The target, a bacterial ABM domain-containing protein: MAEITEIFVLKMKDPARADAIRERAREDFTQLEGVTSWKTYVTTNPDRPTLFAEIYTFPNHETAKKVTPQFGERELTKAFVDEIEEFVVGQYFTEYVSTERR

The starting nanobody (VHH): EVQLVESGGGLVQPGRSLTLSCAASGFEFRYYAAGWYRQAPGKQRELVAAILLNGKDYIDSVRGRFTISRDNAKNSIYLQMNSLRPEDTALYYCARGPFLTEDPSEVIYWGQGTQVTVSS

Predicted starting complex, target first:
């Protein structure tokens, strides 16, 4: 079973307000069984001060499907979604293993 | 209970327009990826359009002709279909995330479907 990494690039309405909400939401969401981690990165581009990457990991695809709906059900994670201005990119990833190194 | 109910399908001539609607209960669309798939007779169900927050995406064959939208107050999503072609004939399904991909086996929540027929 392969770890699933969910990567979103988001524009936040107000990064400072979002920061406090995210920290509470992270604590709530990452205590759920099947959520491995949630990490947050901000762009180094000074012209895009509201651009963030939120990275979630789960042990496998089945677990990700089971747990992810709770993001839209729990009060704290819903509050974080309400701080998002724009969904720029979002995709689900697994580790790529090169076929050149057999 | 999560429920998705489509409406707005019908028989129309090529070049005409239709608007499909999908009303949801048991969840709020604003917190989920949602979208439209379609299935022509004898074909696989294919993604048509998806919406998440203010982000929208479309398959190439409908880009510029179809527009997906969401009304949070009515807890509904819509598909405005302009310049309809015979190849758009299909049963159109509303769907909800968390996964809306080109692989329909990953979709958990479906509506019943609404038929769109484009014919002279």
């Amino acid at each position: 079973m392969a770890e699933i990494t969910e990567i979103f690039v988001l524009k936040m309405k107000d990064p400072a307000r979002a920061d406090a909400i995210r920290e509470r939401a992270r604590e709530d969401f990452t205590q759920l069984e099947g959520v491995t981690s949630w990490k947050t990165y901000v762009t180094t581009n000074p012209d895009r001060p509201t651009l963030f990457a939120e990275i979630y990991t789960f042990p496998n695809h089945e677990t990700a499907k089971k747990v992810t709906p709770q993001f839209g059900e729990r009060e704290l994670t819903k509050a974080f979604v309400d701080e998002i201005e724009e969904f720029v990119v979002g995709q689900y990833f697994t580790e790529y293993v090169s076929t050149e190194r057999r | 209970e999560v429920q998705l109910v489509e409406s707005g399908g019908g028989l129309v001539q090529p070049g005409r327009s239709l608007t499909l609607s999908c009303a949801a209960s048991g969840f709020e669309f604003r917190y989920y990826a949602a979208g439209w798939y379609r299935q022509a007779p004898g074909k696989q169900r294919e993604l048509v359009a998806a919406i998440l927050l203010n982000g929208k995406d479309y398959i190439d064959s409908v880009r510029g002709r179809f527009t997906i939208s969401r009304d949070n107050a009515k807890n509904s999503i819509y598909l405005q279909m302009n310049s309809l072609r015979p190849e758009d004939t299909a049963l159109y399904y509303c769907a909800r995330g968390p996964f809306l991909t080109e692989d329909p086996s990953e979709v958990i929540y479906w509506g019943q479907g609404t038929q769109v027929t484009v014919s002279s």

The site spanned a helical surface of the target, including Lys65, Pro69, Lys78 and Asp82, and neighboring strands carrying Phe87 and Tyr92. In the starting model, the binder's CDR1 lay against the helical part, CDR2 met target residues Ile84 to Phe87, and CDR3 reached the region around target Lys65 and Tyr92. Numbering is sequential along each chain and follows no antibody scheme. All structures were modeled, and every outcome is a prediction from those models, not a measurement. Each variant was compared with the parent sequence, meaning the best design up to that point.

The first variant changed tyrosine 31 to histidine in CDR1, and computed binding went down sharply. Tyr31 had rested against target Lys78, Val81 and Asp82 while hydrogen bonding to Asp82. With histidine, the binder could not be placed reliably. The smaller ring may have been unable to provide both the packing and the reach of tyrosine.

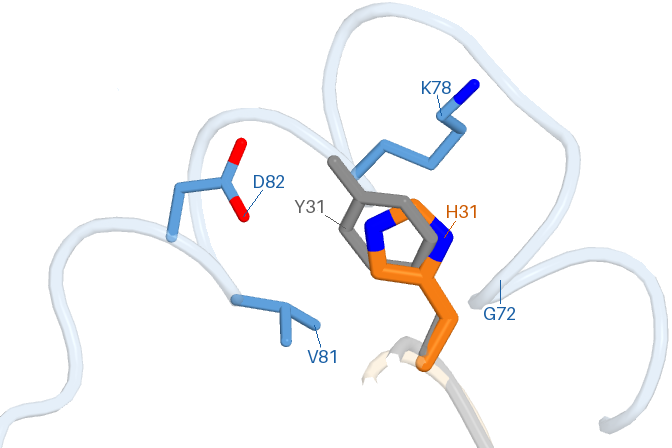
Tyrosine 31 to histidine, with the old side chain in gray, the new one in orange, and target Gly72, Lys78, Val81 and Asp82 in blue. Each close-up shows one of several predicted models, with close polar atoms joined by dashes; a bond that most other predictions lack is treated as absent in the text.

Changing tyrosine 31 to isoleucine also had a strongly negative predicted effect, again without a dependable pose. Isoleucine is hydrophobic but has neither a flat ring nor a hydroxyl, which suggests that hydrophobicity alone did not satisfy this helical patch. Tyr31 stayed.

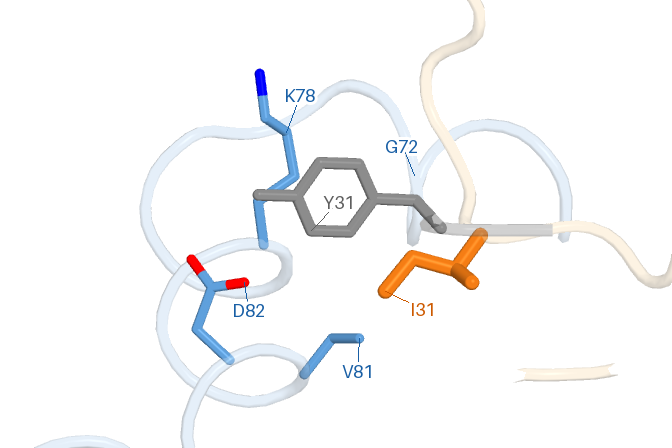
Tyrosine 31 to isoleucine, overlaid on the parent's pose, with target Gly72, Lys78, Val81 and Asp82.

In CDR2, leucine 52 to isoleucine was expected to help, and it entered the parent sequence. Both side chains lay against target Phe87, so the contacts do not explain the gain. Moving the branch point nearer the backbone may have given a better fit to the aromatic ring.

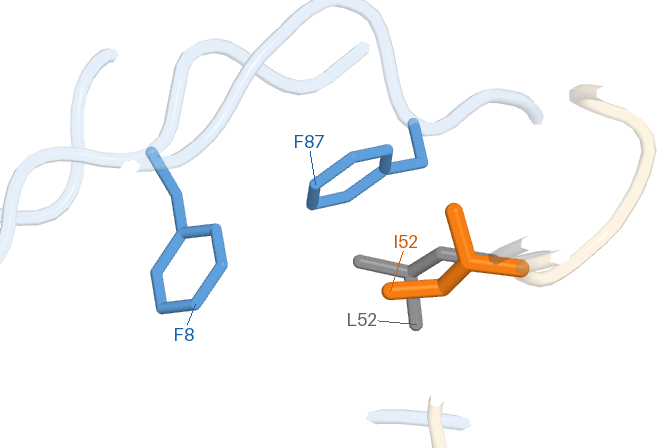
Leucine 52 to isoleucine beside target Phe8 and Phe87.

Glutamate 106 to aspartate, in CDR3, left computed binding about level. Glu106 formed a salt bridge with target Lys65 in this parent, and the shorter aspartate did the same. Either carboxylate could apparently reach the lysine, and the parent kept its glutamate.

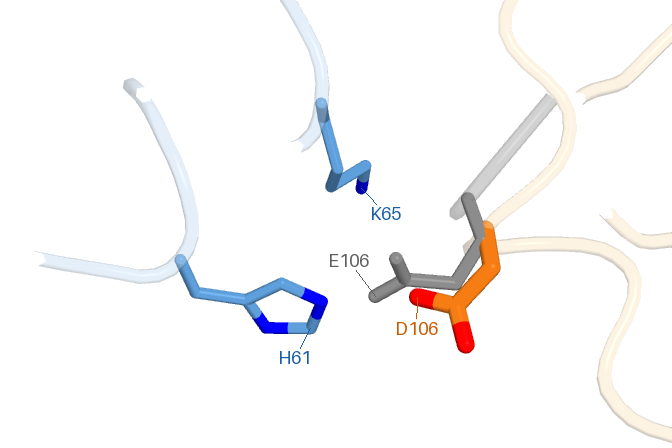
Glutamate 106 to aspartate with target His61 and Lys65.

For asparagine 54 to glutamine in CDR2, the predicted effect was negative. Asn54 had sat against target Glu86, whereas glutamine only grazed target Glu85, and binder Pro98 also lost contact with target Pro69. The amide was preserved, so the extra length probably fitted poorly beside the strand. The substitution was dropped.

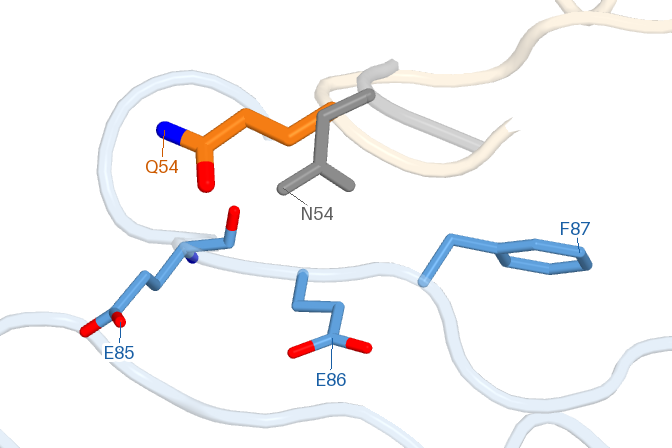
Asparagine 54 to glutamine alongside target Glu85, Glu86 and Phe87.

Next door, leucine 53 to aspartate was expected to hurt badly. Leu53 had covered target Ile84 and Phe87, and the variant yielded no trustworthy bound arrangement. A likely reason is the cost of stripping water from a carboxylate to set it against hydrophobic side chains. Leucine was retained.

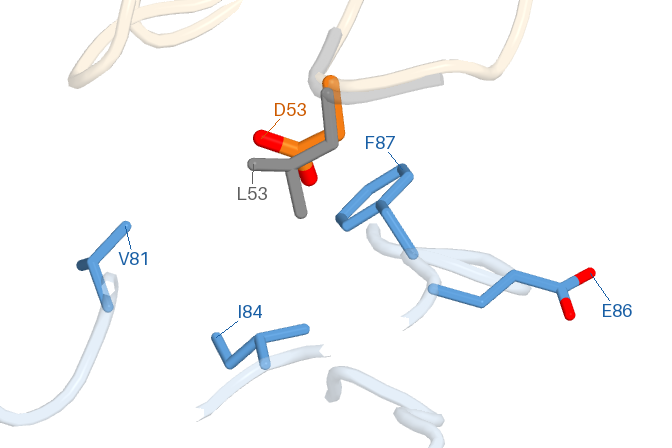
Leucine 53 to aspartate, overlaid on the parent's pose, with target Val81, Ile84, Glu86 and Phe87.

With tyrosine 32 to arginine in CDR1, computed binding fell steeply. Tyr32 had lain over target Pro69 and Gly72, hydrogen bonding to the backbone of Pro69 and to Glu73. The variant could not be positioned with confidence and was set aside. Glycine leaves a shallow spot on a helix, which plausibly suited a rigid ring better than a long, flexible, charged chain.

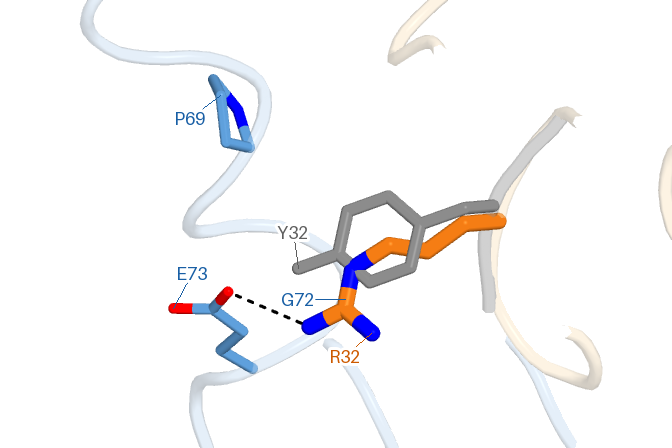
Tyrosine 32 to arginine near target Pro69, Gly72 and Glu73.

The substitution of isoleucine 108 to aspartate in CDR3 had a large positive predicted effect and was carried forward alongside Ile52. Ile108 had made no consistent contact with the target, and aspartate only brushed target Pro69. Elsewhere, binder Pro98 exchanged its contact with target Pro69 for one with Tyr92, and binder Tyr32 lost its hydrogen bond to target Glu73. So light a direct contact hardly accounts for the gain, which may instead have come from a change in how CDR3 settled.

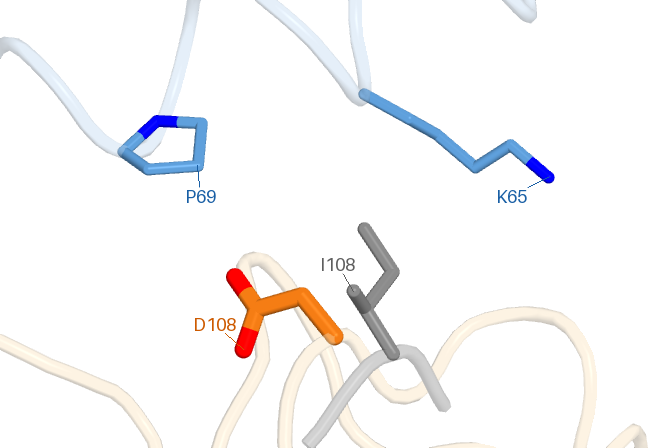
Isoleucine 108 to aspartate with target Lys65 and Pro69.

On that background, asparagine 54 to leucine lowered computed binding and was not kept. Here Asn54 had touched target Glu86 and hydrogen bonded to the backbone of Phe87, while leucine scarcely reached target Glu85. Binder Leu53 gained contact with target Glu86, and binder Glu106 picked up target Tyr92 as binder Pro98 lost it. Together with the glutamine result, this suggests that a short polar side chain suited the position.

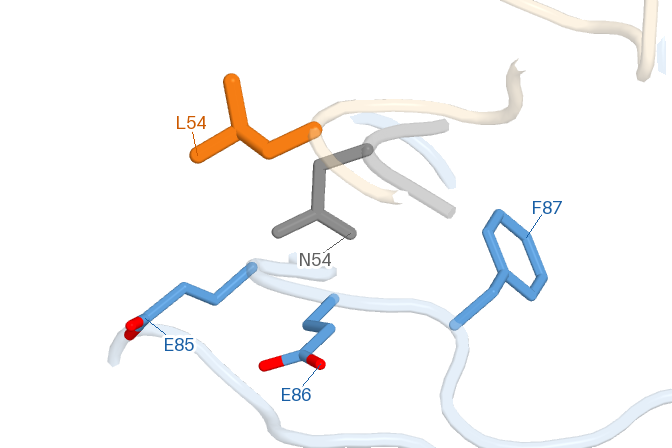
Asparagine 54 to leucine beside target Glu85, Glu86 and Phe87.

Phenylalanine 99 to serine, in CDR3, was expected to hurt a great deal. Phe99 had started out against target His61, Lys65 and Tyr92, but in this parent it lay on the target's strands, across Glu6, Phe8, Gly90, Gln91 and Tyr92. Serine managed only a glancing contact with that tyrosine. Losing such broad coverage of a partly aromatic surface was the likely cause, and Phe99 remained.

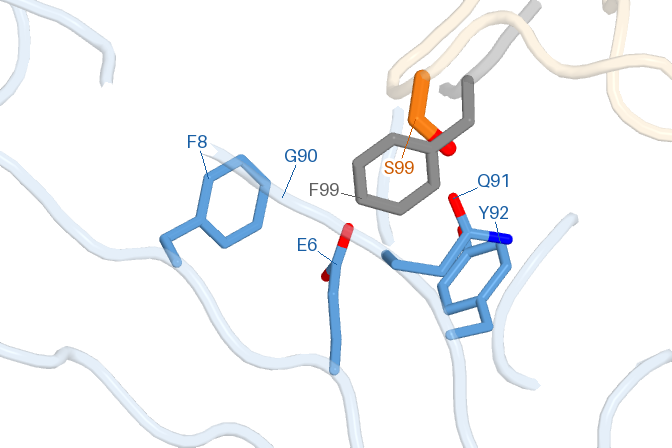
Phenylalanine 99 to serine with target Glu6, Phe8, Gly90, Gln91 and Tyr92.

Glutamate 106 to aspartate was then tried with Asp108 present, and computed binding went up. Where glutamate had formed a salt bridge with target Lys65, aspartate hydrogen bonded to target His61 and leaned on Tyr92. Binder Leu53 gained contact with target Glu86, while binder Asn54 let go of target Glu86 and Phe87, and binder Pro98 left target Tyr92. Asp106 joined the parent sequence. The same substitution had earlier been neutral, so Asp108 had presumably altered what the shorter side chain could reach.

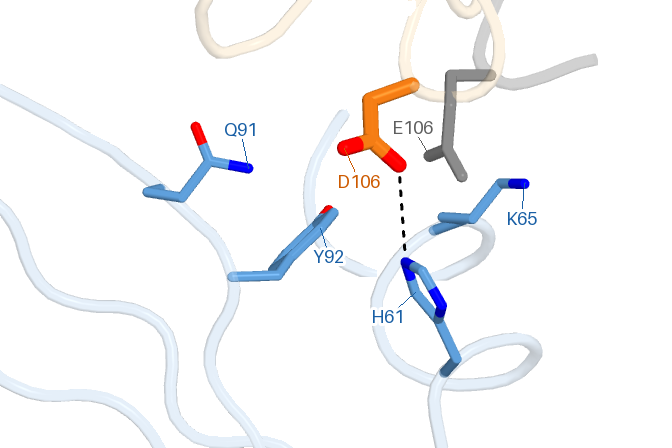
Glutamate 106 to aspartate among target His61, Lys65, Gln91 and Tyr92.

Aspartate 57 to threonine in CDR2 made no appreciable predicted difference. Neither residue held a lasting contact with the target, consistent with a position outside the interface. The parent was left as it was.

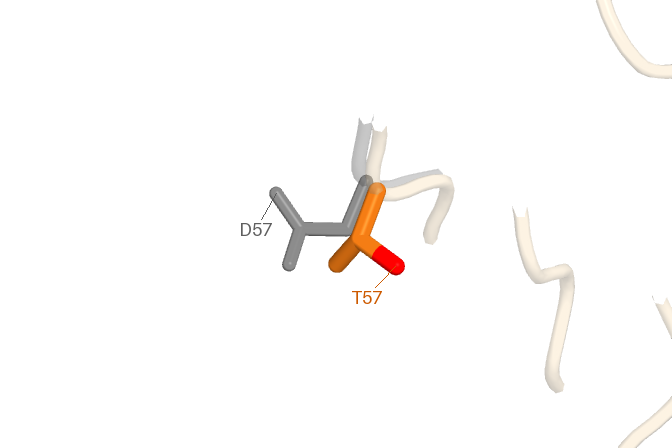
Aspartate 57 to threonine, with no target residue near enough to draw.

When the substitution was phenylalanine 99 to threonine, computed binding dropped far below that of the parent. Of the ring's partners on the target, threonine retained only Tyr92. The salt bridge from binder Glu28 to target Lys78 also disappeared, as did the contacts of binder Leu53 with target Glu86 and binder Asp106 with target His61. Like serine, threonine seemed too small to cover the strand surface, and it was discarded.

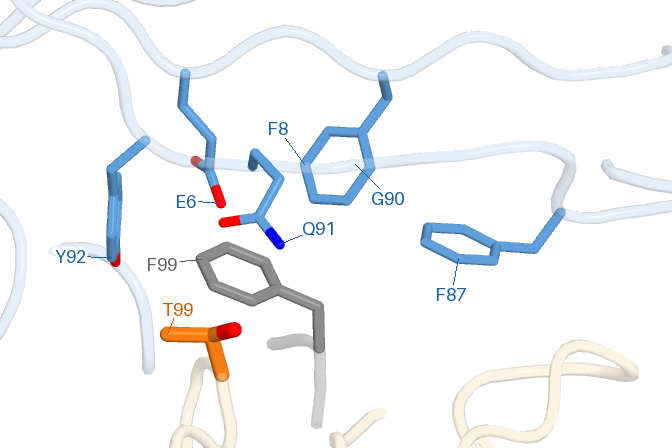
Phenylalanine 99 to threonine with target Glu6, Phe8, Phe87, Gly90, Gln91 and Tyr92.

The predicted effect of lysine 56 to glutamate in CDR2 was strongly negative, so lysine stayed. Neither side chain engaged the target steadily, leaving no direct contact to explain the result. Binder Asp106 moved from target His61 and Tyr92 back to Lys65, and binder Asn54 replaced Leu53 against target Glu86. Longer-range repulsion from target Glu85 and Glu86 is possible, but remains a guess.

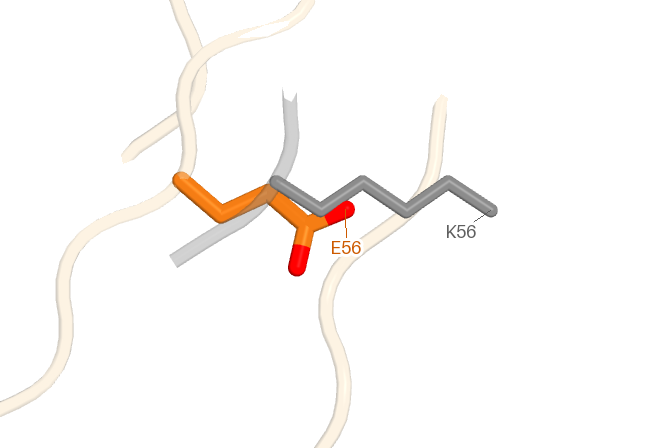
Lysine 56 to glutamate, with no target residue close enough to be shown.

Proline 98 to tyrosine in CDR3 sent computed binding down by a wide margin and was not adopted. Proline had touched only target Thr68, whereas tyrosine also contacted target Glu6, Phe8 and Tyr92 and hydrogen bonded to Glu6. Binder Asn54 regained target Glu86 and Phe87, and binder Asp106 paired with target Lys65. Against that, binder Glu28 lost its salt bridge to target Lys78, binder Leu53 left target Glu86, and binder Ser105 lost its backbone hydrogen bond to target Lys65. The bulkier residue, or the loss of proline's rigidity, may have disturbed the wider fit despite the added local contacts.

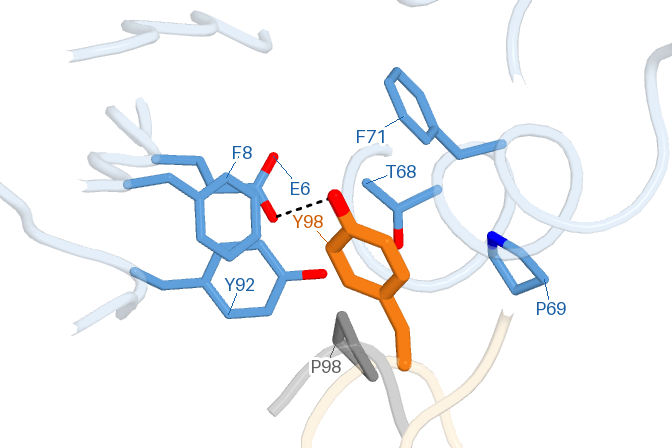
Proline 98 to tyrosine among target Glu6, Phe8, Thr68, Pro69, Phe71 and Tyr92.

Back in CDR1, tyrosine 31 to glutamine was expected to hurt severely. Tyr31 by now covered target Gly72 as well as Lys78, Val81 and Asp82, still with its hydrogen bond to Asp82. Glutamine, like histidine and isoleucine, gave no reliable complex and was dropped. It can donate a hydrogen bond, so the position appeared to need a large ring and a polar tip together.

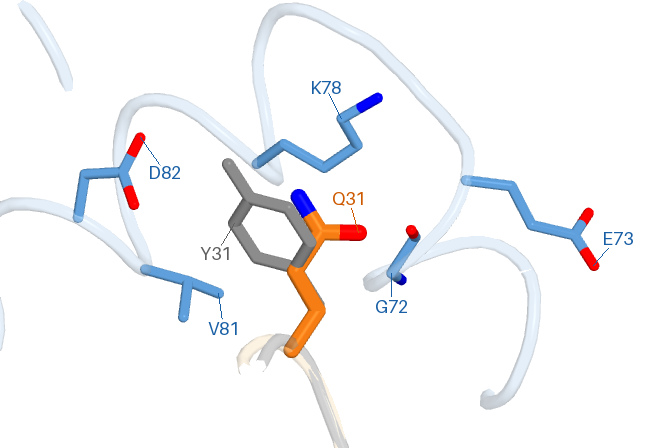
Tyrosine 31 to glutamine, overlaid on the parent's pose, with target Gly72, Glu73, Lys78, Val81 and Asp82.

Changing tyrosine 32 to lysine had a large negative predicted effect, and tyrosine was kept. Lysine preserved the hydrogen bond to the backbone of target Pro69 and the contact with Gly72, and added a salt bridge to target Glu73, but no longer packed against Pro69. Binder Asp106 switched from target His61 and Tyr92 to Lys65, binder Leu53 lost target Glu86, and binder Asn54 gained a hydrogen bond to the backbone of target Glu85. As with arginine, a positive charge apparently could not make up for the ring.

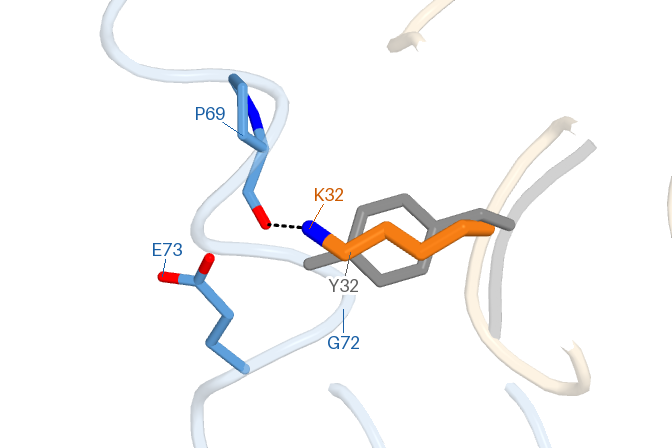
Tyrosine 32 to lysine near target Pro69, Gly72 and Glu73.

The best design overall combined leucine 52 to isoleucine, isoleucine 108 to aspartate and glutamate 106 to aspartate. Its computed binding was far better than that of the start, and its interface was modeled with confidence.

Its sequence: EVQLVESGGGLVQPGRSLTLSCAASGFEFRYYAAGWYRQAPGKQRELVAAIILNGKDYIDSVRGRFTISRDNAKNSIYLQMNSLRPEDTALYYCARGPFLTEDPSDVDYWGQGTQVTVSS

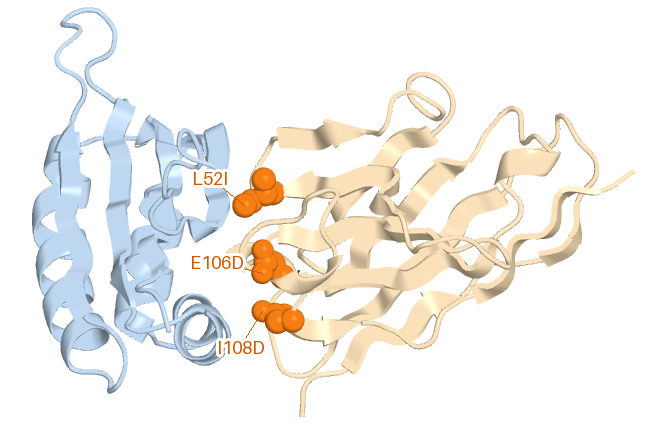
The whole final complex, with the target in pale blue, the binder in pale orange and the side chains that differ from the start as orange spheres.

For a binder to this target, the predictions favor aromatic side chains on both parts of the site: Tyr31 and Tyr32 on the helical surface, and Phe99 across the strands. They also favor aliphatic residues, Ile52 and Leu53, against target Phe87. Around these, the preferred model has binder Glu28 paired with target Lys78, a compact Pro98 on target Thr68, and the backbone of binder Ser105 bonded to target Lys65. In CDR3, aspartate is preferred at 108 and, with that in place, at 106, where it reaches target His61 and Tyr92.

The predictions argue against replacing either CDR1 tyrosine, even for a new salt bridge, and against an acid at binder position 53, a small polar residue at 99 or a bulky ring at 98. They also favor keeping binder Asn54 and Lys56, although neither made a steady target contact in the final model.